# Design review: a strand-pairing minibinder against a NosD domain-containing protein

The target is a NosD domain-containing protein from *Enterobacter hormaechei*; the stretch modelled may be only one domain of it. NosD proteins are best known for helping to supply copper to nitrous oxide reductase. All structures and binding changes here come from a structure prediction model's view of each variant's interface; none was measured.

Target sequence: KLESLPTFSDVVISNNSILGSLNYGIWVIMAGTSSANYNTNIVNNIVDGNGSGGLGIVLDNVQQGTCSDNSVRRVNGHGISLASCESIKLIGNTITDAGFGTTGTYNGINISSSNRCQAIGNSATGTTMLYAIVIGAGSFNMAHMNEARSTSGATAVSISGGTGNVESLNIKS

Starting binder, a 64-residue minibinder: MADESTVNVSFKGPDPDDPTKTKEYVVRPLVTEIPSIKLTFDPDTGRASVEVDADDGKETFDFN

Computed backbone of the complex, before any changes:
């Protein structure tokens, strides 16, 4: 019986300026086995690893939220990473040179094991990323109308499994 | 007056006095430089923590 389990919602992380992140810039973790969370919003933040940080923005097990208008640059890992997320919209974010210290290993936007997540209208560009946008597993995720330029050229948007994942109208190099 | 804190974090979570209700939590530490923000939410236990890693040390805010 779980009807009284806590729910976390209306998470707002906005207008923050993060410079020189150690392992991550912004990391939101919904721990435990419950999926009782919704409405997480990460808006208008600046994350600059300055060549010394790890991941940019990371969401683990987060549901029904938005990452919009964030600027992430020079992080040593993924720019924006979704893991085991549901119904997250990544809208209008600018990722520049993810994987900064490790050319050809990390991605701009990395959607892993997630469902119904959408990357729309983002710019993920640079010379250090393996892929600009990756949908690794999961179902019904979308990458649409993004600028997606990485070391992988024409394959800068990579869909590597799952069901119903799509990409369309992305500008690749 | 401008707030010197560069951390803008808020969320709604369980009210420890009434499990049928939620309570709004706001985190605004006074820091001048922020290298990272980590939020850990545990819906199974109702616990949350916000860690703000700053130049002069880590500030952790625990809830419930």
């Amino acid at each position: 019986k779980l009807e009284s389990l806590p729910t976390f919602s209306d998470v707002v992380i906005s207008n923050n300026s993060i410079l020189g992140s150690l392992n991550y810039g912004i990391w939101v973790i919904m721990a435990g086995t419950s999926s009782a969370n919704y409405n997480t919003n990460i808006v208008n933040n600046i994350v600059d690893g300055n060549g010394s940080g790890g991941l940019g923005i990371v969401l683990d097990n987060v549901q029904q939220g938005t990452c919009s208008d964030n600027s992430v640059r020079r992080v040593n890992g993924h720019g924006i990473s979704l893991a085991s997320c549901e119904s997250i919209k990544l809208i209008g974010n600018t990722i520049t040179d993810a994987g900064f210290g490790t050319t050809g290993t990390y991605n701009g936007i990395n959607i892993s094991s997630s469902n119904r997540c959408q990357a729309i209208g983002n710019s993920a560009t640079g010379t250090t990323m393996l892929y600009a946008i990756v949908i690794g597993a999961g179902s019904f995720n979308m990458a649409h109308m993004n600028e997606a330029r990485s070391t992988s050229g024409a394959t800068a948007v990579s869909i590597s499994g799952g069901t119903g994942n799509v990409e369309s109208l992305n500008i690749k190099s | 007056m401008a707030d010197e804190s560069t951390v803008n974090v808020s969320f709604k979570g369980p009210d420890p006095d009434d499990p049928t209700k939620t309570k709004e939590y706001v985190v605004r530490p006074l820091v001048t430089e922020i290298p990272s923000i980590k939020l850990t939410f545990d819906p199974d236990t109702g616990r949350a923590s916000v860690e703000v890693d700053a130049d002069d040390g880590k500030e952790t805010f625990d809830f419930n």

The site has two target strands, V11 to I13 and I26 to M30, with loops around them. F8, V11, I13, V28 and M30 offer greasy surface, D10 a negative charge, and the strands backbone groups for pairing. In the starting model, binder strand 1 (N8 to P14) paired with the first target strand and the loops flanking it, and binder strand 3 (S36 to D42) with the second. P43, D44 and A48 reached the rim near F8 and the loop from G32 to A36.

## S36A/F41S

For binding to the target, S36A/F41S was predicted to be harmful, so the template was kept. In the template, S36 sat against target Y24, while F41 covered F8, V11, V28 and M30 and its backbone paired with I29 and A31. The mutant's model was too uncertain to read new contacts. Replacing a large greasy side chain with small, polar serine probably cost hydrophobic burial, though S36A was not tested apart from it.

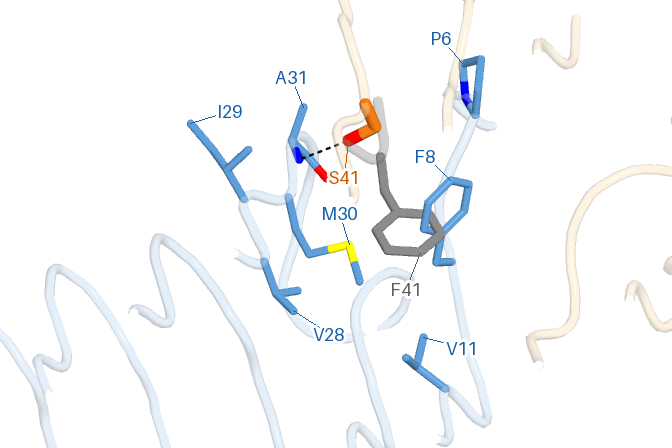
Close-up of F41S, with the old side chain in gray, the new one in orange and target residues, including F8, V11, V28 and M30, in blue. These views use one predicted model apiece and draw its polar contacts as dashes; the description keeps to bonds found in a majority of the models.

## F11Y/F41Y

F11Y/F41Y was predicted to render the binder less potent at binding the target, and the template stood. F11 had rested on target F8 and V11, next to the patch covered by F41. Again the mutant's pose was too unsure for its contacts to be trusted. Each tyrosine kept the ring but added a polar hydroxyl, which may suit this greasy surface poorly; the pair does not show which position mattered.

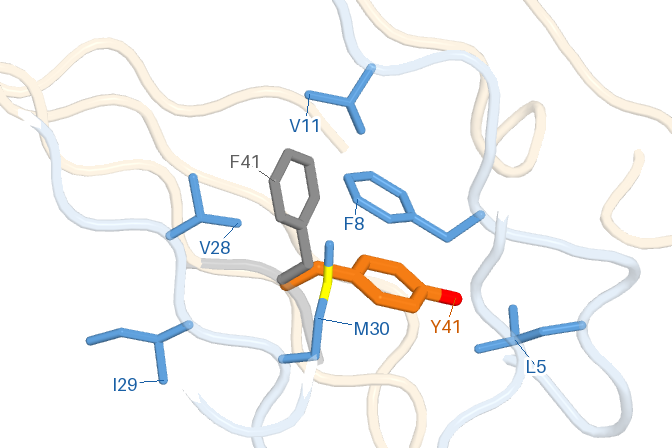
Close-up of F41Y near target residues F8, V11, V28 and M30.

## L39V

Should the binder carry L39V, its affinity for the target was expected to hold steady; the mutation was not carried forward. L39, in the middle of strand 3, touched target I13 and V28 and paired through its backbone with W27 and I29. V39 kept the pairing but lost both side-chain contacts, while I34 gained one with I18. The retained backbone pairing may have offset the shorter side chain.

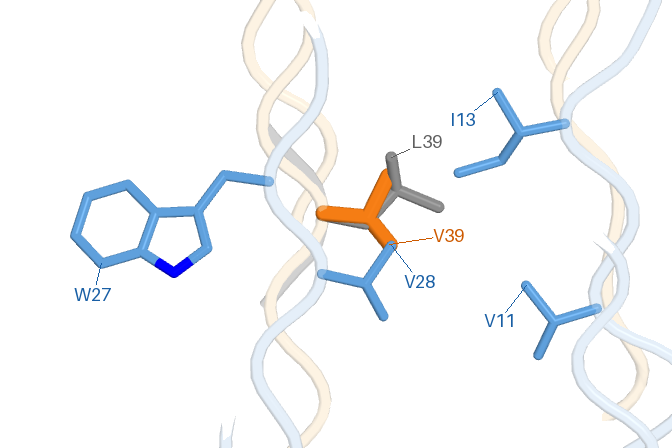
Close-up of L39V near target residues V11, I13, W27 and V28.

## V9T/F11Q

The V9T/F11Q variant was predicted to engage the target far less strongly than the template, which remained in place. Both positions lie on strand 1: V9 had covered target I13, and F11 had covered F8 and V11. No reliable contacts could be read from the mutant's model. Two greasy side chains became polar together, a likely loss of hydrophobic burial that cannot be divided between them.

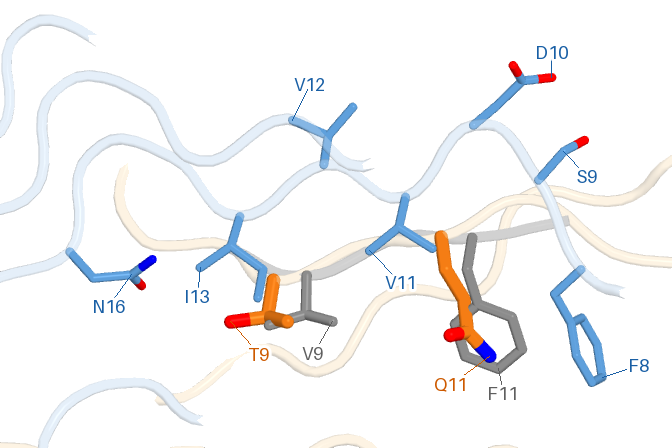
Close-up of F11Q and V9T near target residues F8, V11 and I13.

## F41L

For binding to the target, F41L was predicted to be beneficial, and it became part of the template. L41 gave up the phenylalanine's contacts with target V11 and V28 but kept those with F8 and M30, along with backbone pairing to I29 and A31. I34 also came to rest on I18. Leucine is greasy yet smaller than phenylalanine, so it may simply fit better here; the contacts at position 41 alone would not have foretold a gain.

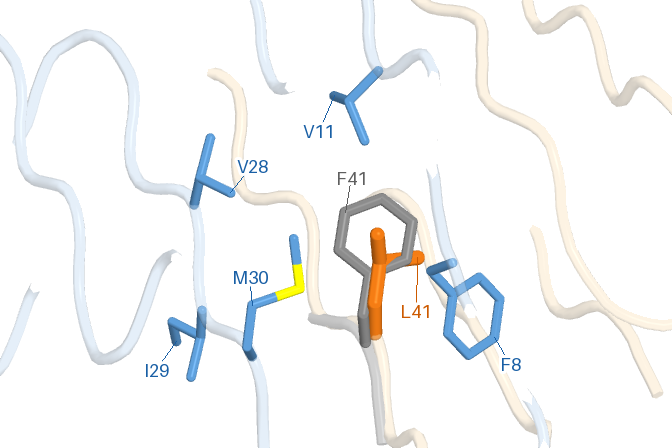
Close-up of F41L near target residues F8, V11, V28 and M30.

## P14G

P14G was predicted to render the binder neither more nor less potent at binding the target, and the template kept its proline. P14, at the end of strand 1, had covered target P6 and F8; G14 only grazed T7 and F8. Elsewhere, N8 exchanged its side-chain hydrogen bond to the backbone of S14 for one to N16, and E33 and D44 gained contacts with L19 and T33. Those small gains may have balanced the lost proline surface.

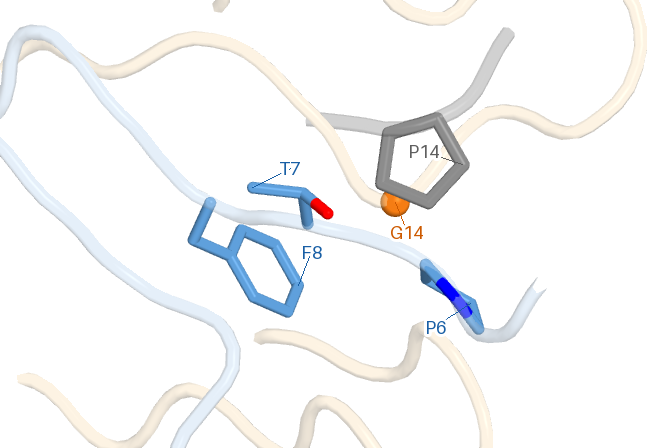
Close-up of P14G near target residues P6, T7 and F8.

## F11K/L39M

Should the binder carry F11K/L39M, its affinity for the target was expected to fall, and neither mutation was kept. K11 lost F8 but reached target S9, V11 and Y38. M39 touched V11 and I13 rather than I13 and V28, with its backbone pairing intact. Nearby, K12 shifted its backbone pairing from S9 to D10. Putting a charged lysine where a greasy ring had covered F8 is a plausible cost, but L39M may have contributed.

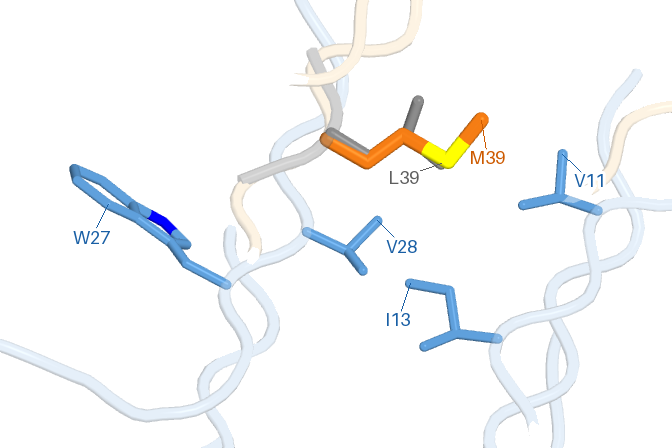
Close-up of L39M near target residues V11, I13, W27 and V28.

## S10Y/P14Y

The S10Y/P14Y variant was predicted to engage the target less strongly than the template, which was left unchanged. S10 had met the target only through backbone pairing with V12. Y10 kept that pairing and added side-chain contact with D10 and V12, whereas Y14 lost P6 and F8 and merely brushed T7. The lost proline contacts may have outweighed the tyrosine's new ones, though the two mutations were not separated.

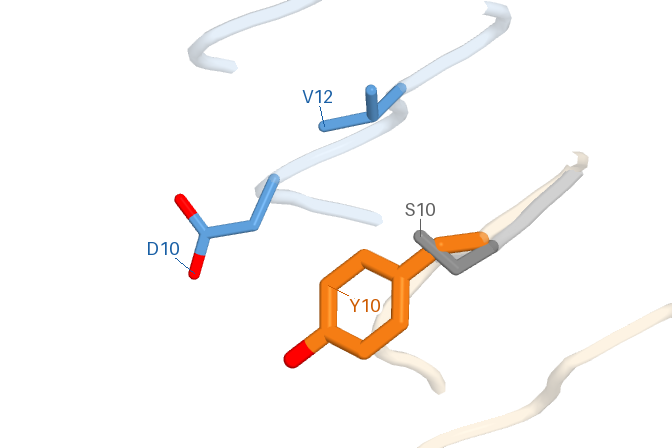
Close-up of S10Y near target residues D10 and V12.

## D42G

For binding to the target, D42G was predicted to be harmful, so D42 stayed. At the end of strand 3, D42 had sat against target A31; G42 made only marginal contact with A31 and F8. P43 swapped A36 for S34, while S36 and L39 gained contacts with G25 and V11. Glycine has no side chain and is unusually flexible, which may have loosened the end of the strand.

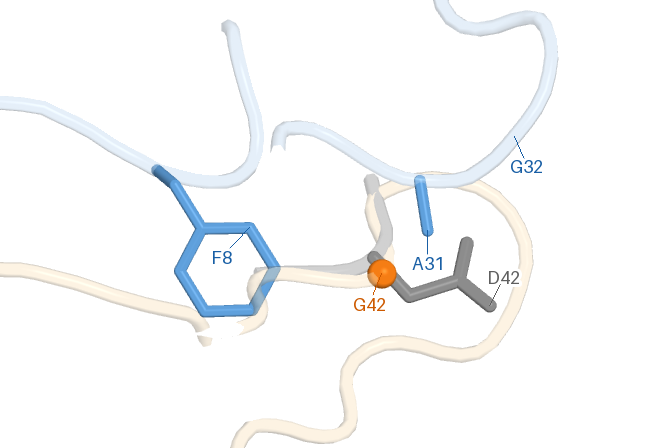
Close-up of D42G near target residues F8, A31 and G32.

## P43S

P43S was predicted to render the binder neither more nor less potent at binding the target, and P43 was retained. The proline had covered target F8 and A36. S43 lost both but paired through its backbone with A31, formed side-chain hydrogen bonds to the backbones of A31 and S34, and rested on S34. The new polar contacts may have made up for the lost greasy ones.

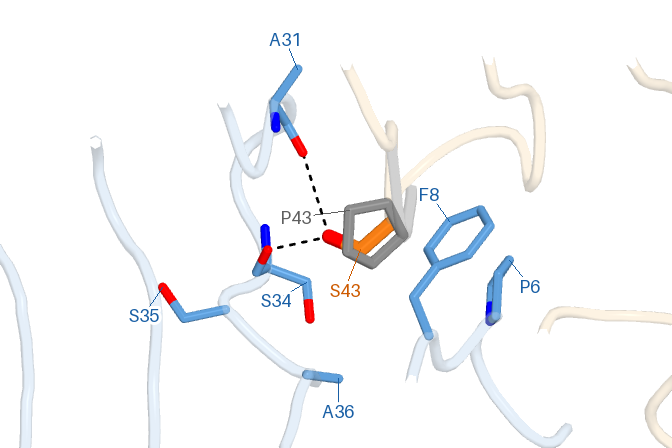
Close-up of P43S near target residues F8, A31, S34 and A36.

## V9M

Should the binder carry V9M, its affinity for the target was expected to fall; V9 stayed in the template. M9 still rested on target I13, and L39 even gained contact with V11. The contacts therefore do not explain the loss. Methionine is longer and more flexible than valine, so a poorer fit is possible.

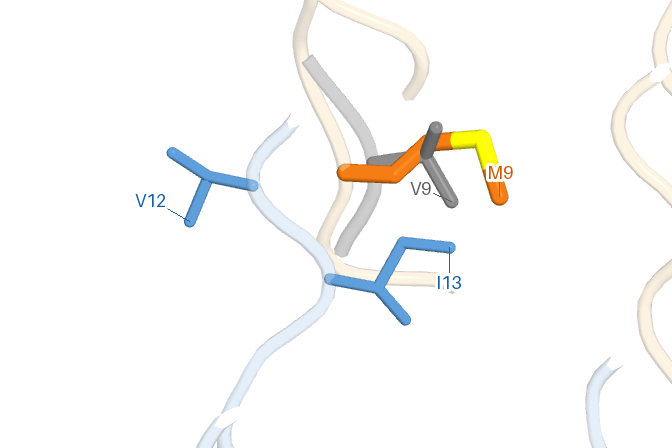
Close-up of V9M near target residues V12 and I13.

## N8Q/L39F

The N8Q/L39F variant was predicted to engage the target less strongly than the template, and neither mutation was adopted. Q8 kept its backbone bonds to target S14 and N16 but lost the side-chain bond to the backbone of S14. F39 touched V11 and V28 instead of I13 and V28. P43 lost F8 and A36, while F63 gained F8. The bulk of phenylalanine may have disturbed the packing, but N8Q could share the blame.

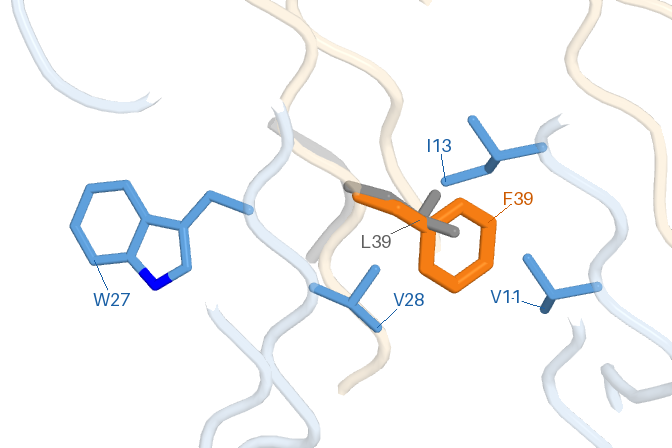
Close-up of L39F near target residues V11, I13, W27 and V28.

## D42E/R47P

For binding to the target, D42E/R47P was predicted to be harmful, and the template went on without it. E42 left target A31 for F8 and paired through its backbone with G32. On strand 4, R47 had only grazed F8, and P47 had no steady contact. D44 also lost its side-chain bond to the backbone of S34. Proline often disrupts strands, a possible cause here, but D42E was not tested alone.

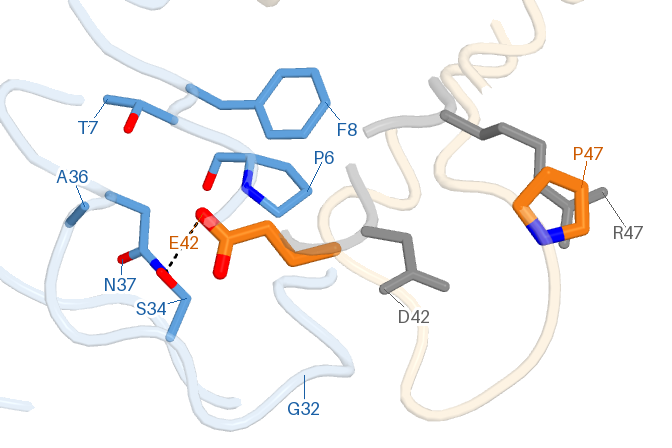
Close-up of D42E and R47P near target residues F8, G32, S34 and A36.

## N8H/A48E

N8H/A48E was predicted to render the binder less potent at binding the target, leaving the template as it was. H8 kept the backbone bonds to target S14 and N16 but lost the asparagine's side-chain bond to the backbone of S14. E48, like A48, rested on F8. Placing a negative charge against that greasy ring may have been unfavorable, though the pair leaves the cause open.

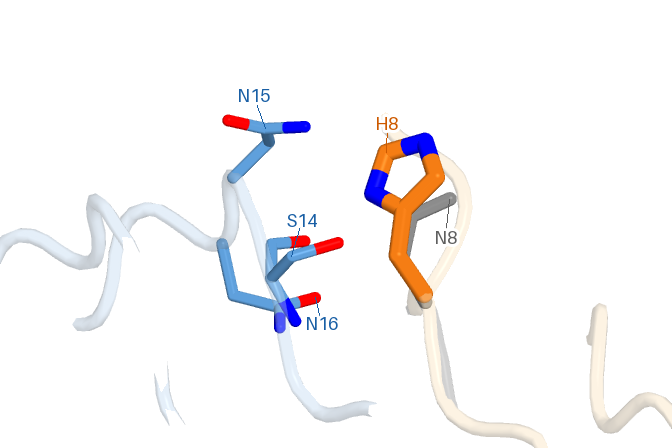
Close-up of N8H near target residues S14, N15 and N16.

## N8Y/K12R

Should the binder carry N8Y/K12R, its affinity for the target was expected to hold steady; the template kept N8 and K12. Y8 lost both bonds to S14 but kept its backbone bond to N16 and covered target V12. R12 preserved the backbone pairing with S9 and the salt bridge with D10. Like lysine, arginine is positively charged, which fits its keeping that bridge.

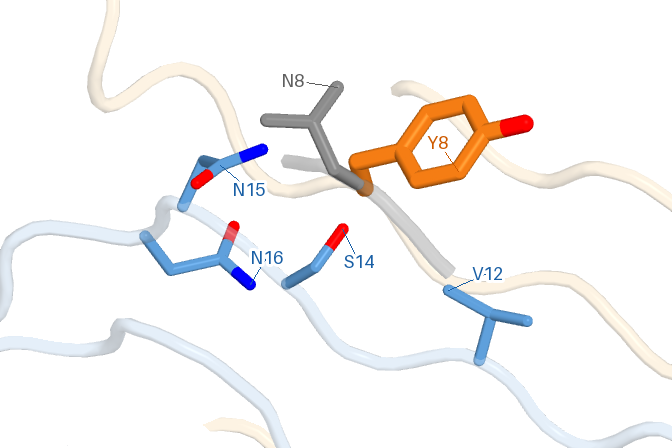
Close-up of N8Y near target residues V12, S14, N15 and N16.

## E33Q/P35K

The E33Q/P35K variant was predicted to engage the target far more strongly than the template, and both mutations were carried forward. E33, in the loop before strand 3, had no steady target contact. Q33 formed a side-chain hydrogen bond to the backbone of S17 and rested on L19. K35, like P35, only skimmed the stretch from I18 to G25. The neutral amide's new bond is a likely contributor, but the share owed to P35K is unknown.

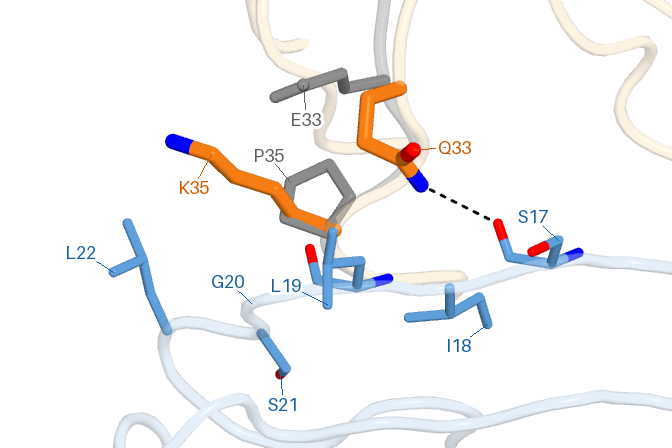
Close-up of P35K and E33Q near target residues S17, I18, L19 and L22.

## S10R/L39V

For binding to the target, S10R/L39V was predicted to be inconsequential, and the template did not change. R10 kept the backbone pairing with target V12 and added side-chain contact with it. V39 lost the leucine's contacts with V11 and I13 but kept its pairing with W27 and I29. As before, the intact backbone pairing may have made the shorter side chain tolerable.

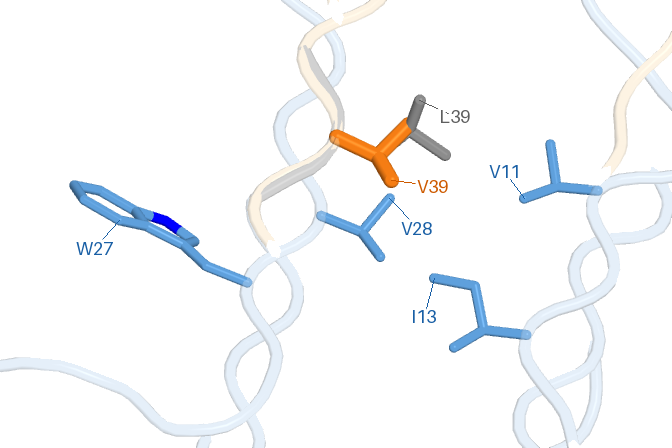
Close-up of L39V, now in the updated template, near target residues V11, I13, W27 and V28.

## V7Q/D53L

V7Q/D53L was predicted to render the binder less potent at binding the target, so neither mutation was taken up. V7 had grazed target N16 and Q7 grazed S14; residue 53 only skimmed L22 either way. Farther off, N8 lost its side-chain bond to the backbone of S14, and P43 lost F8 and A36. These shifts accompany the drop, but the contacts do not show what caused them.

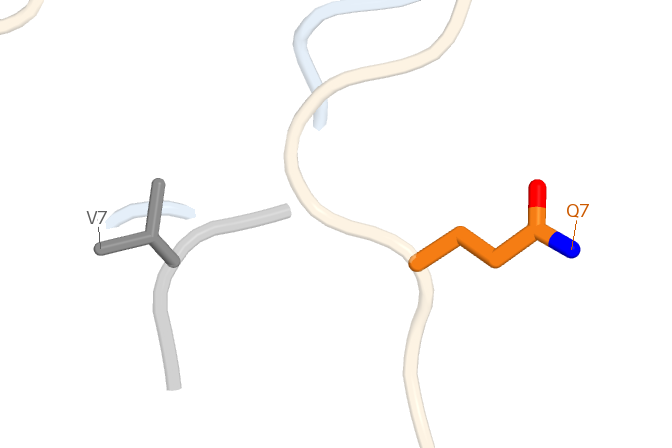
Close-up of V7Q, with the old binder laid onto the new pose and no target residue close enough to be drawn.

## The final design

The best design carried F41L, E33Q and P35K, and was predicted to bind far more strongly than the start, with a confidently modelled interface. Whether it binds in reality is unknown.

Final binder: MADESTVNVSFKGPDPDDPTKTKEYVVRPLVTQIKSIKLTLDPDTGRASVEVDADDGKETFDFN

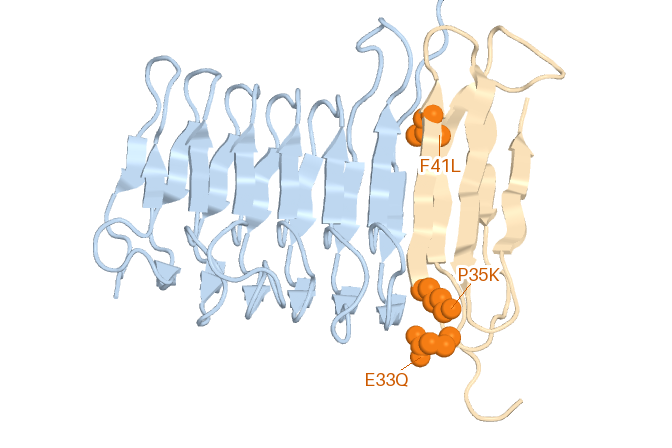
The whole final complex, with the target in pale blue, the binder in pale orange and the side chains that differ from the start as orange spheres.

## What this target wants from a binder

The predictions favor two binder strands paired with the target's own, with compact greasy side chains facing F8, V11, I13 and M30. At position 41, leucine was favored over phenylalanine, while the serine and tyrosine variants fared worse in paired mutants. V9 was preferred to methionine, and F11 is best kept: every mutant that changed it lost ground, always alongside another mutation. Position 39 tolerated valine; methionine and phenylalanine appeared only in weaker pairs.

Polar groups seem most useful at the edges. Q33, bonding to the backbone of S17, is the most promising example, though it was tested only with P35K. A positive charge at position 12 suits target D10, and arginine seemed an acceptable stand-in for lysine. N8 bonds well in the model, yet its side-chain bond to S14 does not look essential, since N8Y/K12R held steady without it.

D42 is worth keeping: glycine weakened predicted binding, as did glutamate when paired with R47P. P14 and P43 look more forgiving, since P14G and P43S changed little. The predictions advise against polar replacements in the greasy core, and they give reason for caution about extra bulk there, a negative charge at position 48 or proline in strand 4.